A leucine in a loop of CopZ, a copper chaperone from Luteimonas, was the landmark of this site: three side chains from two loops of the starting nanobody converged on it. All structures and outcomes here were computed, with nothing measured at the bench.

Target: MEFHVRLGENRIDLGAVEDALQSLDPAALADLDLATRTLRVSTSLDEARIAACLARTGFAVDAGAIERQPSTCCGGCGG

Starting nanobody: QVQLVESGGGLVQAGGSLRLSCAASGRTDDIFIVGWFRQAPGKEREIVGAILWRSGSTYYADSVRGRVTISRDYAQNTVYLQMNSLKPEDTAVYYCAAMTSKDVRFPLREEDFDYWGQGTQVTVSS

Computed backbone of the complex, before any changes:
């Protein structure tokens, strides 16, 4: 599954975010859309776990601020 | 330990096109973002656009949006800046720069980039 998180702050540590996500889902990927300042996450984790991972890296967001996408690009993780 | 070398600058007529190249060498696996910057005479250096090294996601400053394209040649570790519909206002020294940190701040600022090329002059005549 793919999720988009709008960056409400002017800063994100993508390395820390990806490490935190991969501690729960080793196949998780995180990337940035530079133009829209959006974090793109590919993972089998749900929004609440994604939000918890982001909070542990100092980038706290509400789970409701995480937008699930209709894409199937994360199908490999889901098996 | 990343080296960047710009090429392709020169004199071009208004309305023309020019493609700049930024060849990366050394520890290129450490690169996260490559940015193109420019500095016109008497002005501060400003971002033109940027590309994520691996994914190819791009960003363009409003002043050049629609007229430039940033792309990457994965085989040659080279980033390109294609500039079209050039205006005299585009006259500047153009720099490529690499950010190796994944701790990203917005807007992208020149102080966040660790490695810089020497710059290449672009002059657009009327």
């Amino acid at each position: 599954m793919e999720f988009h998180v709008r960056l409400g702050e002017n800063r994100i540590d993508l390395g820390a975010v990806e490490d935190a996500l991969q501690s729960l889902d080793p196949a998780a990927l995180a990337d940035l859309d530079l133009a829209t300042r959006t974090l793109r996450v590919s993972t089998s984790l749900d929004e609440a776990r994604i939000a918890a991972c982001l909070a542990r890296t100092g980038f706290a967001v509400d789970a409701g601020a995480i937008e699930r996408q209709p894409s199937t690009c994360c199908g490999g993780c889901g098996g | 330990q990343v080296q960047l070398v710009e090429s392709g600058g020169g004199l071009v007529q208004a309305g023309g096109s020019l493609r700049l190249s930024c060849a990366a060498s050394g520890r290129t696996d450490d690169i996260f973002i490559v940015g193109w910057f420019r500095q016109a005479p008497g002005k501060e250096r400003e971002i033109v656009g940027a590309i994520l090294w691996r994914s190819g996601s791009t960003y363009y400053a409003d002043s050049v949006r629609g007229r430039v394209t940033i792309s990457r040649d994965y085989a040659q570790n080279t980033v390109y800046l294609q500039m079209n519909s050039l205006k005299p206002e585009d006259t500047a020294v153009y720099y490529c720069a690499a950010m190796t940190s994944k701790d990203v701040r917005f807007p992208l600022r020149e102080e966040d980039f660790d490695y810089w090329g020497q710059g290449t002059q672009v002059t657009v005549s009327s």

Numbering runs sequentially along each chain, with no antibody scheme. That leucine was target L34, contacted by the binder's L52 and Y59 in CDR2 and F106 in CDR3. Binder F32, L52 and V104 covered target L32, while the CDR3 backbone hydrogen-bonded to the backbone of target N10, I12 and L14. Every edit below was made to the binder.

## Mutant 1: S57→N, D103→R

The predicted effect of S57→N and D103→R on binding, judged against the start, was an improvement. In CDR2, S57 had only grazed the target, whereas N57 packed against target D33 and hydrogen-bonded to the backbone of target L34. In CDR3, D103 had formed a salt bridge with target R11 but sat close to the negative target D13. Arginine gave up the bridge and kept the packing on D13, plausibly relieving that repulsion. Binder F106 lost its backbone bond to target N10. Either edit could explain the gain, and both were carried forward.

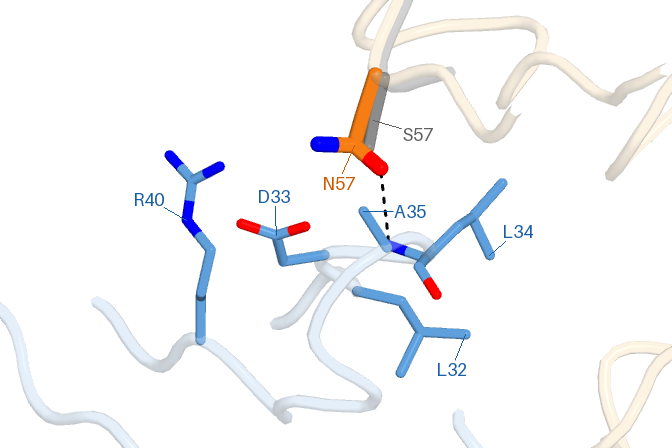
S57→N beside target D33 and L34, with the old side chain gray, the new one orange and target residues blue. In every panel, a dashed line is a polar contact in that particular model; only those that persist from model to model count as bonds in the text.

## Mutant 2: N57→S, F106→L

In terms of predicted binding, N57→S with F106→L made the binder far inferior to the running best. No reliable complex emerged. F106 had rested against target L7, L34 and R37, a surface leucine may be too small to cover, but the asparagine contacting target D33 went too, so the blame could not be divided.

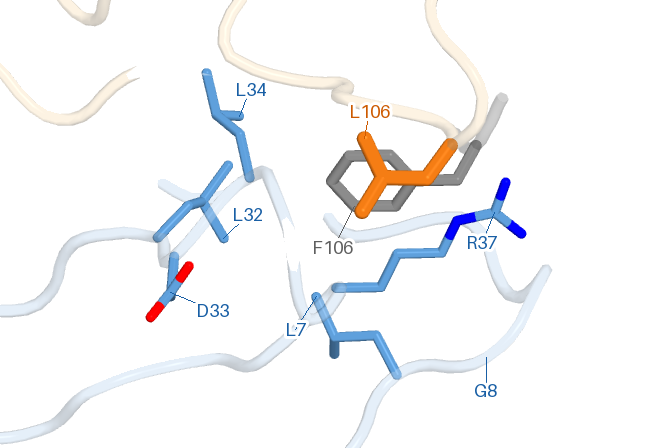
F106→L, laid onto the earlier design's pose, near target L7, L34 and R37.

## Mutant 3: N57→Q, Y59→I

With N57→Q and Y59→I introduced, what we saw was much looser predicted binding. The binder could not be placed with confidence. Glutamine's extra carbon may have carried the amide past the backbone of target L34, and isoleucine lacked the flat ring that had lain on target L34 and A35.

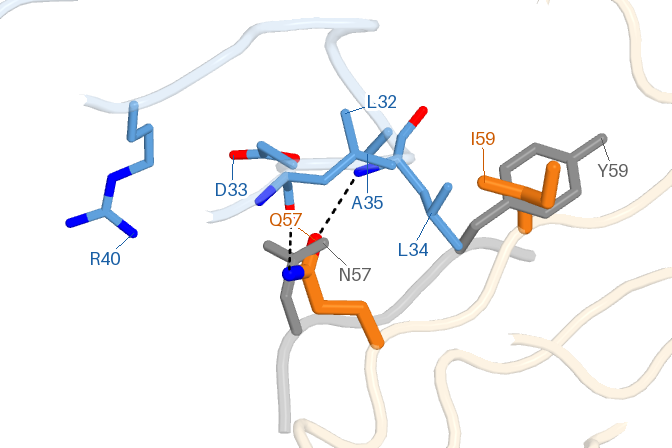
N57→Q and Y59→I beside target D33, L34 and A35.

## Mutant 4: Y59→N, P107→S

After Y59→N and P107→S, the binder was expected to bind far more loosely. N59 still reached target L34 and A35, though with a smaller, polar surface. P107 had merely brushed target R37, and serine made no lasting contact. Binder V104 also came off target L32, so the proline may have been holding CDR3 in shape.

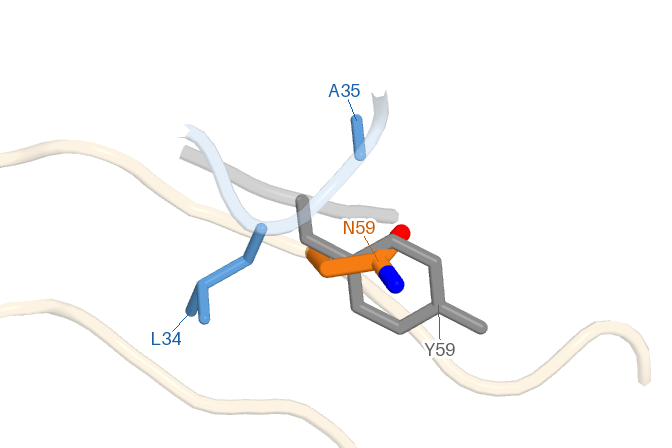
Y59→N next to target L34 and A35.

## Mutant 5: Y59→F, R105→Q

In the Y59→F, R105→Q mutant, the modelled interaction was strengthened. Phenylalanine kept the packing on target L34 and A35 without the hydroxyl. Glutamine still lay against target R11 but no longer put a positive charge beside it, a plausible benefit that was never tested alone. This became the running best.

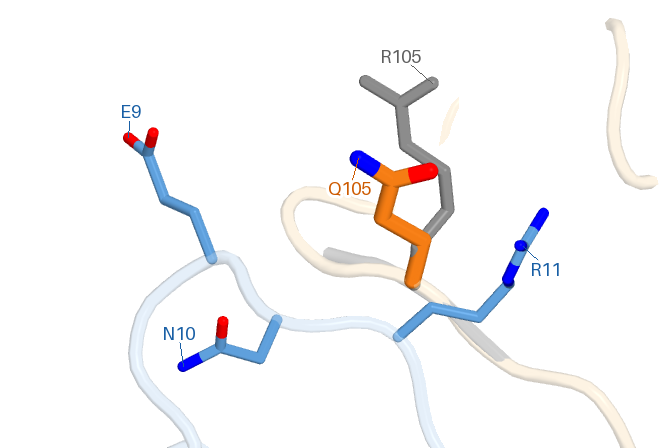
R105→Q alongside target E9, N10 and R11.

## Mutant 6: N57→S

Judged against the running best, the effect of N57→S was a reduction in predicted binding. Serine kept the hydrogen bond to the backbone of target L34 but lost the packing on target D33, and binder F59 slipped off target A35. In this background, asparagine apparently contributed more than its hydrogen bond.

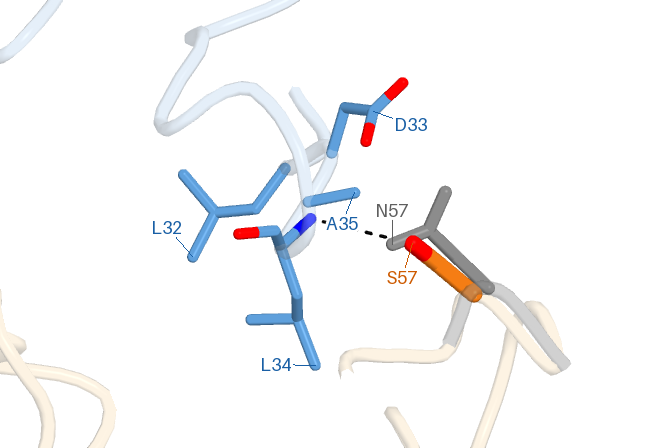
N57→S beside target L32, D33, L34 and A35.

## Mutant 7: F59→S, R103→T, V104→T

Together, F59→S, R103→T and V104→T left the binder inferior to the running best in predicted binding. S59 still touched target L34 and A35, while position 103 shifted from target D13 to R11. T104 kept valine's backbone bond to target I12 and its packing on target L32, and binder Q105 gained a bond to the backbone of target E9. With so much retained, the cost may have come from setting polar side chains against leucines.

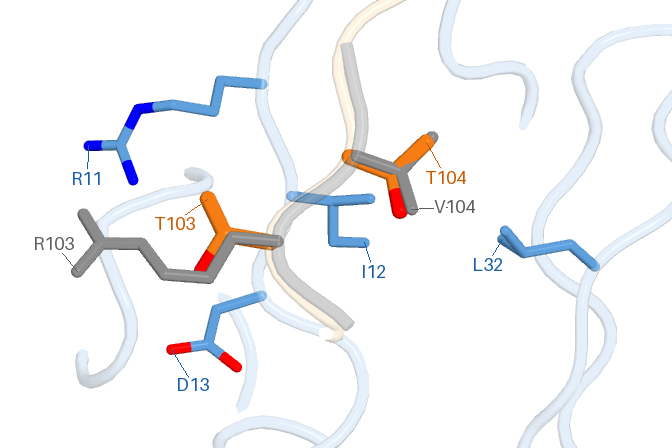
V104→T and R103→T near target R11, I12, D13 and L32.

## Mutant 8: N57→K, F59→L

Introducing N57→K and F59→L gave much looser computed binding. There was no trustworthy pose to inspect. Lysine might seem a good partner for target D33, but it is a long, flexible substitute for a short amide bonded to backbone. Leucine also removed the ring that had covered target L34 and A35.

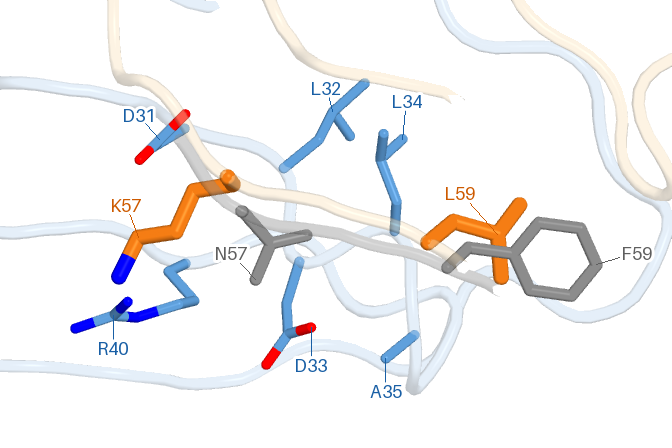
N57→K and F59→L near target D33, L34, A35 and R40.

## Mutant 9: R103→W, F106→Y, P107→F

After R103→W, F106→Y and P107→F, the binder was predicted to bind far more loosely. No dependable complex formed in the model. The old residues had touched target D13, the patch of target L7, L34 and R37, and the edge of R37, respectively. Added bulk, a hydroxyl in a greasy patch or lost proline rigidity could each have hurt.

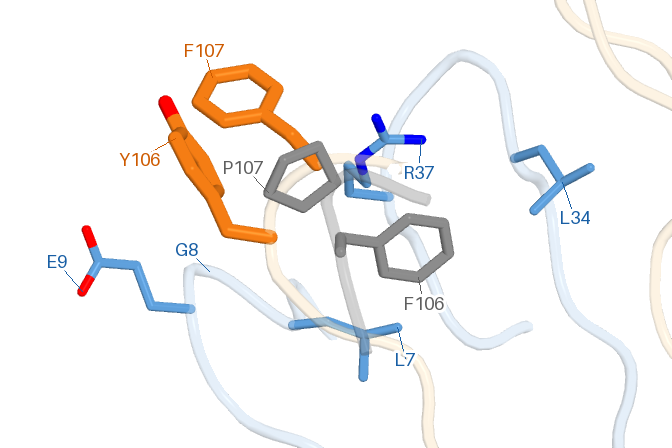
F106→Y and P107→F near target L7, E9, L34 and R37.

## Mutant 10: N57→T, F59→Y

In the N57→T, F59→Y mutant, the predicted interaction was greatly weakened. Threonine stayed against target D33 but lost the bond to the backbone of target L34, and tyrosine touched target L34 without reaching A35. Since tyrosine had been tolerated earlier, the branched threonine was the likelier culprit, though this remained an inference.

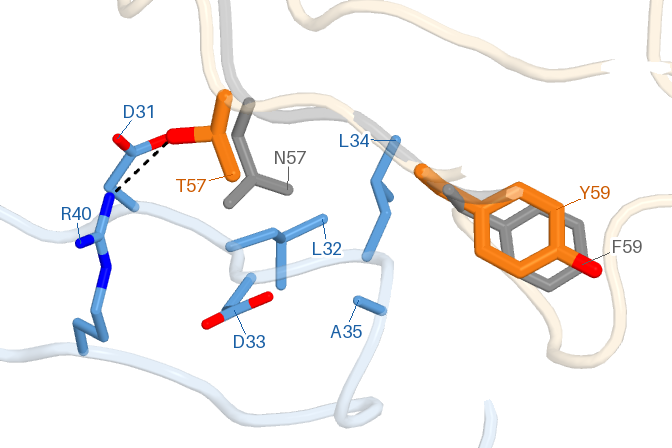
N57→T and F59→Y beside target D33, L34 and A35.

## Mutant 11: I51→W

The computed effect of I51→W on binding was about neutral. This CDR2 isoleucine had only skimmed target L34, and tryptophan made no consistent contact, so the position seemed peripheral. The edit was not kept.

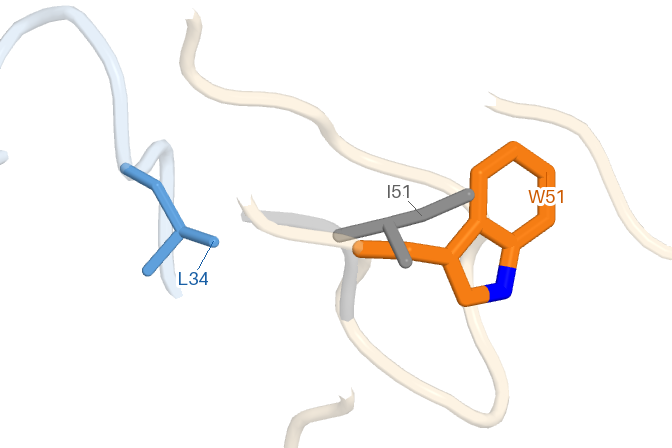
I51→W with target L34.

## Mutant 12: F106→S

For binding the target, F106→S was predicted to make the binder far inferior to the running best. With the ring that had lain against target L7, L34 and R37 gone, the model found no convincing pose. This edit came alone, so it tied the loss to position 106, where a small polar side chain presumably could not replace the packing.

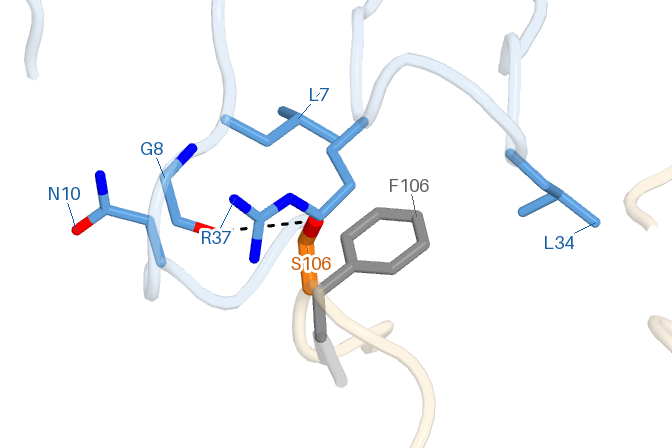
F106→S near target L7, N10, L34 and R37.

## Mutant 13: R103→G, P107→G

Once R103→G and P107→G were introduced, we saw much looser modelled binding. The binder's placement became uncertain. Glycine removed the side chain that had leaned on target D13, and although P107 had hardly touched target R37, two new glycines probably left CDR3 too floppy to pair well with the target backbone.

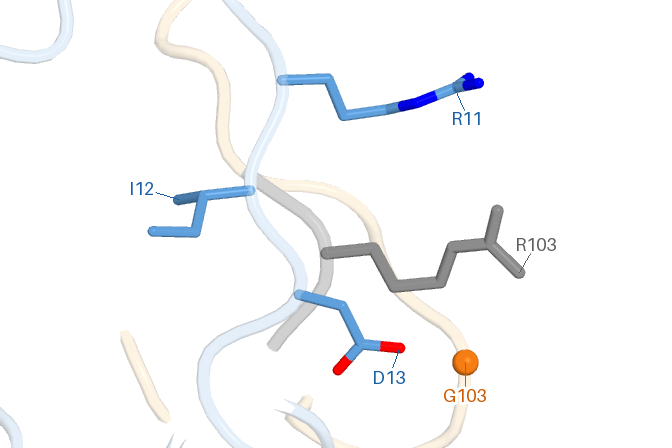
R103→G, laid onto the earlier design's pose, beside target R11, I12 and D13.

## Mutant 14: L52→I, P107→L

After L52→I and P107→L, the binder was expected to hold on far more loosely. Again no reliable pose appeared. L52 had spanned target L32 and L34, where a branch closer to the backbone might fit poorly. Alternatively, losing the proline, despite its faint contact with target R37, may have reshaped CDR3.

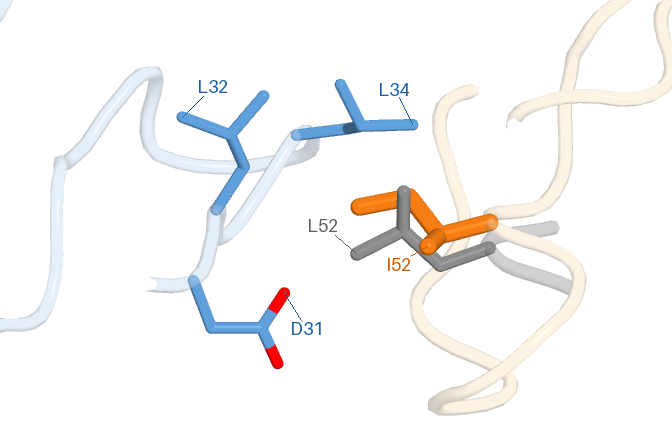
L52→I near target D31, L32 and L34.

## Mutant 15: S55→N, N57→S, T58→I

In the S55→N, N57→S, T58→I mutant, the predicted interaction was strengthened. S55 had scarcely reached target D31 in the running best; N55 packed against it and hydrogen-bonded to both D31 and the backbone of target L32. The binder's unedited R54 gained salt bridges to target E18 and D31 and a bond to the backbone of target A30. S57 kept the bond to target L34 but not the packing on D33, position 58 stayed marginal, and binder Q105 came off target R11.

Since N57→S alone had hurt, the new network around binder N55 and R54 probably outweighed that cost, although a contribution from I58 could not be excluded. All three edits were carried forward.

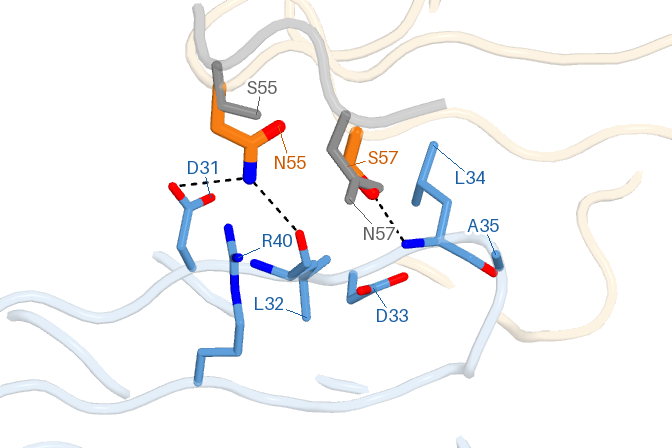
N57→S and S55→N along target D31, L32, D33 and L34.

## Mutant 16: R54→K, S57→H, F106→N

The effect of R54→K, S57→H and F106→N, against the running best, was a large reduction in predicted binding. No credible complex remained. Losing the F106 ring may have sufficed, as it had with serine. Lysine might also have failed to reproduce arginine's links to target E18, A30 and D31, and histidine might have crowded the backbone of target L34.

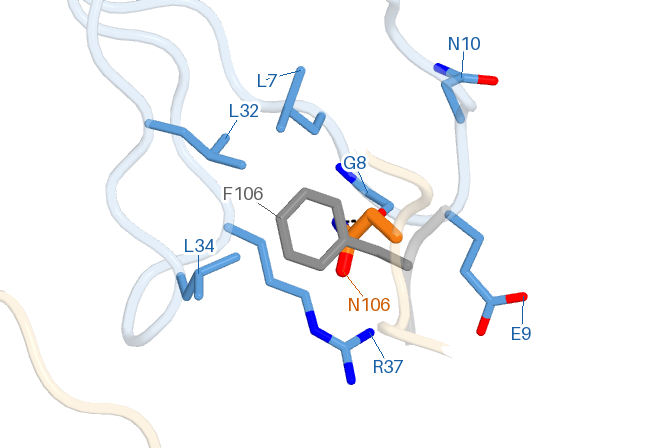
F106→N near target L7, N10, L34 and R37.

## Mutant 17: W53→R

In terms of predicted binding, W53→R made the binder superior to the running best. Neither residue at this CDR2 position made lasting contact with the target, so the contacts did not explain the gain. The edit was kept.

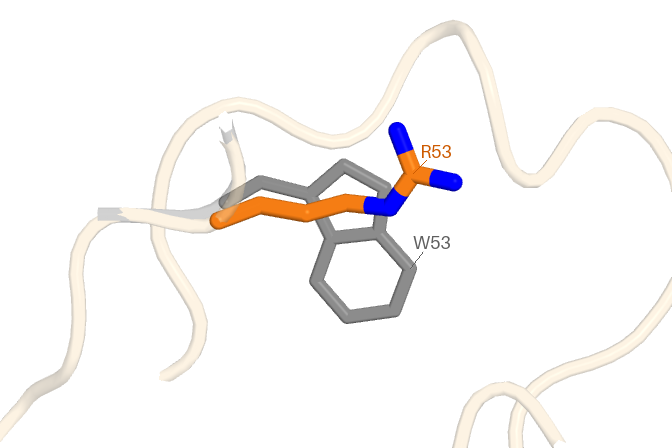
W53→R, with no target residue close enough to be drawn.

## What this target wants from a binder

Mutant 17 was the overall best, with a confidently modelled interface and far better predicted binding than the start. It carried W53→R, S55→N, T58→I, Y59→F, D103→R and R105→Q, with position 57 back at serine.

Final nanobody: QVQLVESGGGLVQAGGSLRLSCAASGRTDDIFIVGWFRQAPGKEREIVGAILRRNGSIFYADSVRGRVTISRDYAQNTVYLQMNSLKPEDTAVYYCAAMTSKRVQFPLREEDFDYWGQGTQVTVSS

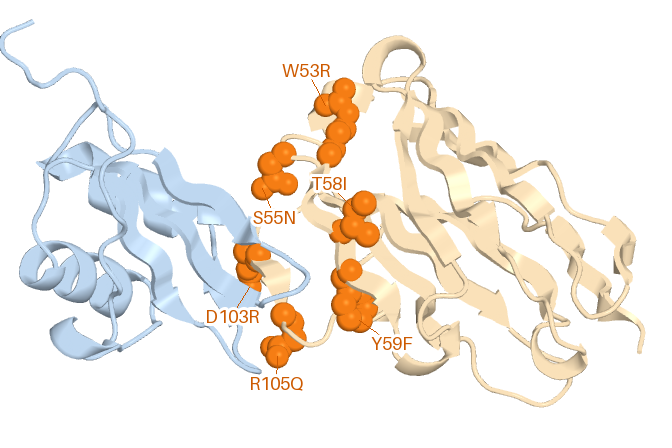
The whole final complex, with the target pale blue, the binder pale orange and side chains that differ from the start as orange spheres.

The predictions favored hydrophobic cover for the target's leucines. The clearest case was binder F106, against target L7, L34 and R37, where every mutant with a replacement fared far worse. Binder F32, L52, V104 and an aromatic ring at 59 completed the cover over target L14, L32 and L34.

Around that core, they favored binder R54 and N55 facing target E18 and D31, and a small hydrogen-bonding residue at 57, asparagine or serine, for the backbone of target L34. In CDR3 they favored backbone pairing with target N10, I12 and L14, with arginine at 103 beside target D13 and neutral glutamine at 105 beside target R11. Arginine at binder position 53 also helped, for no visible reason.

They disfavored losing the ring at binder position 106 or 59, long or branched residues at 57, and replacing P107. The warnings about 57, 59 and 107 rested on combined edits, so they were less certain than the one about 106.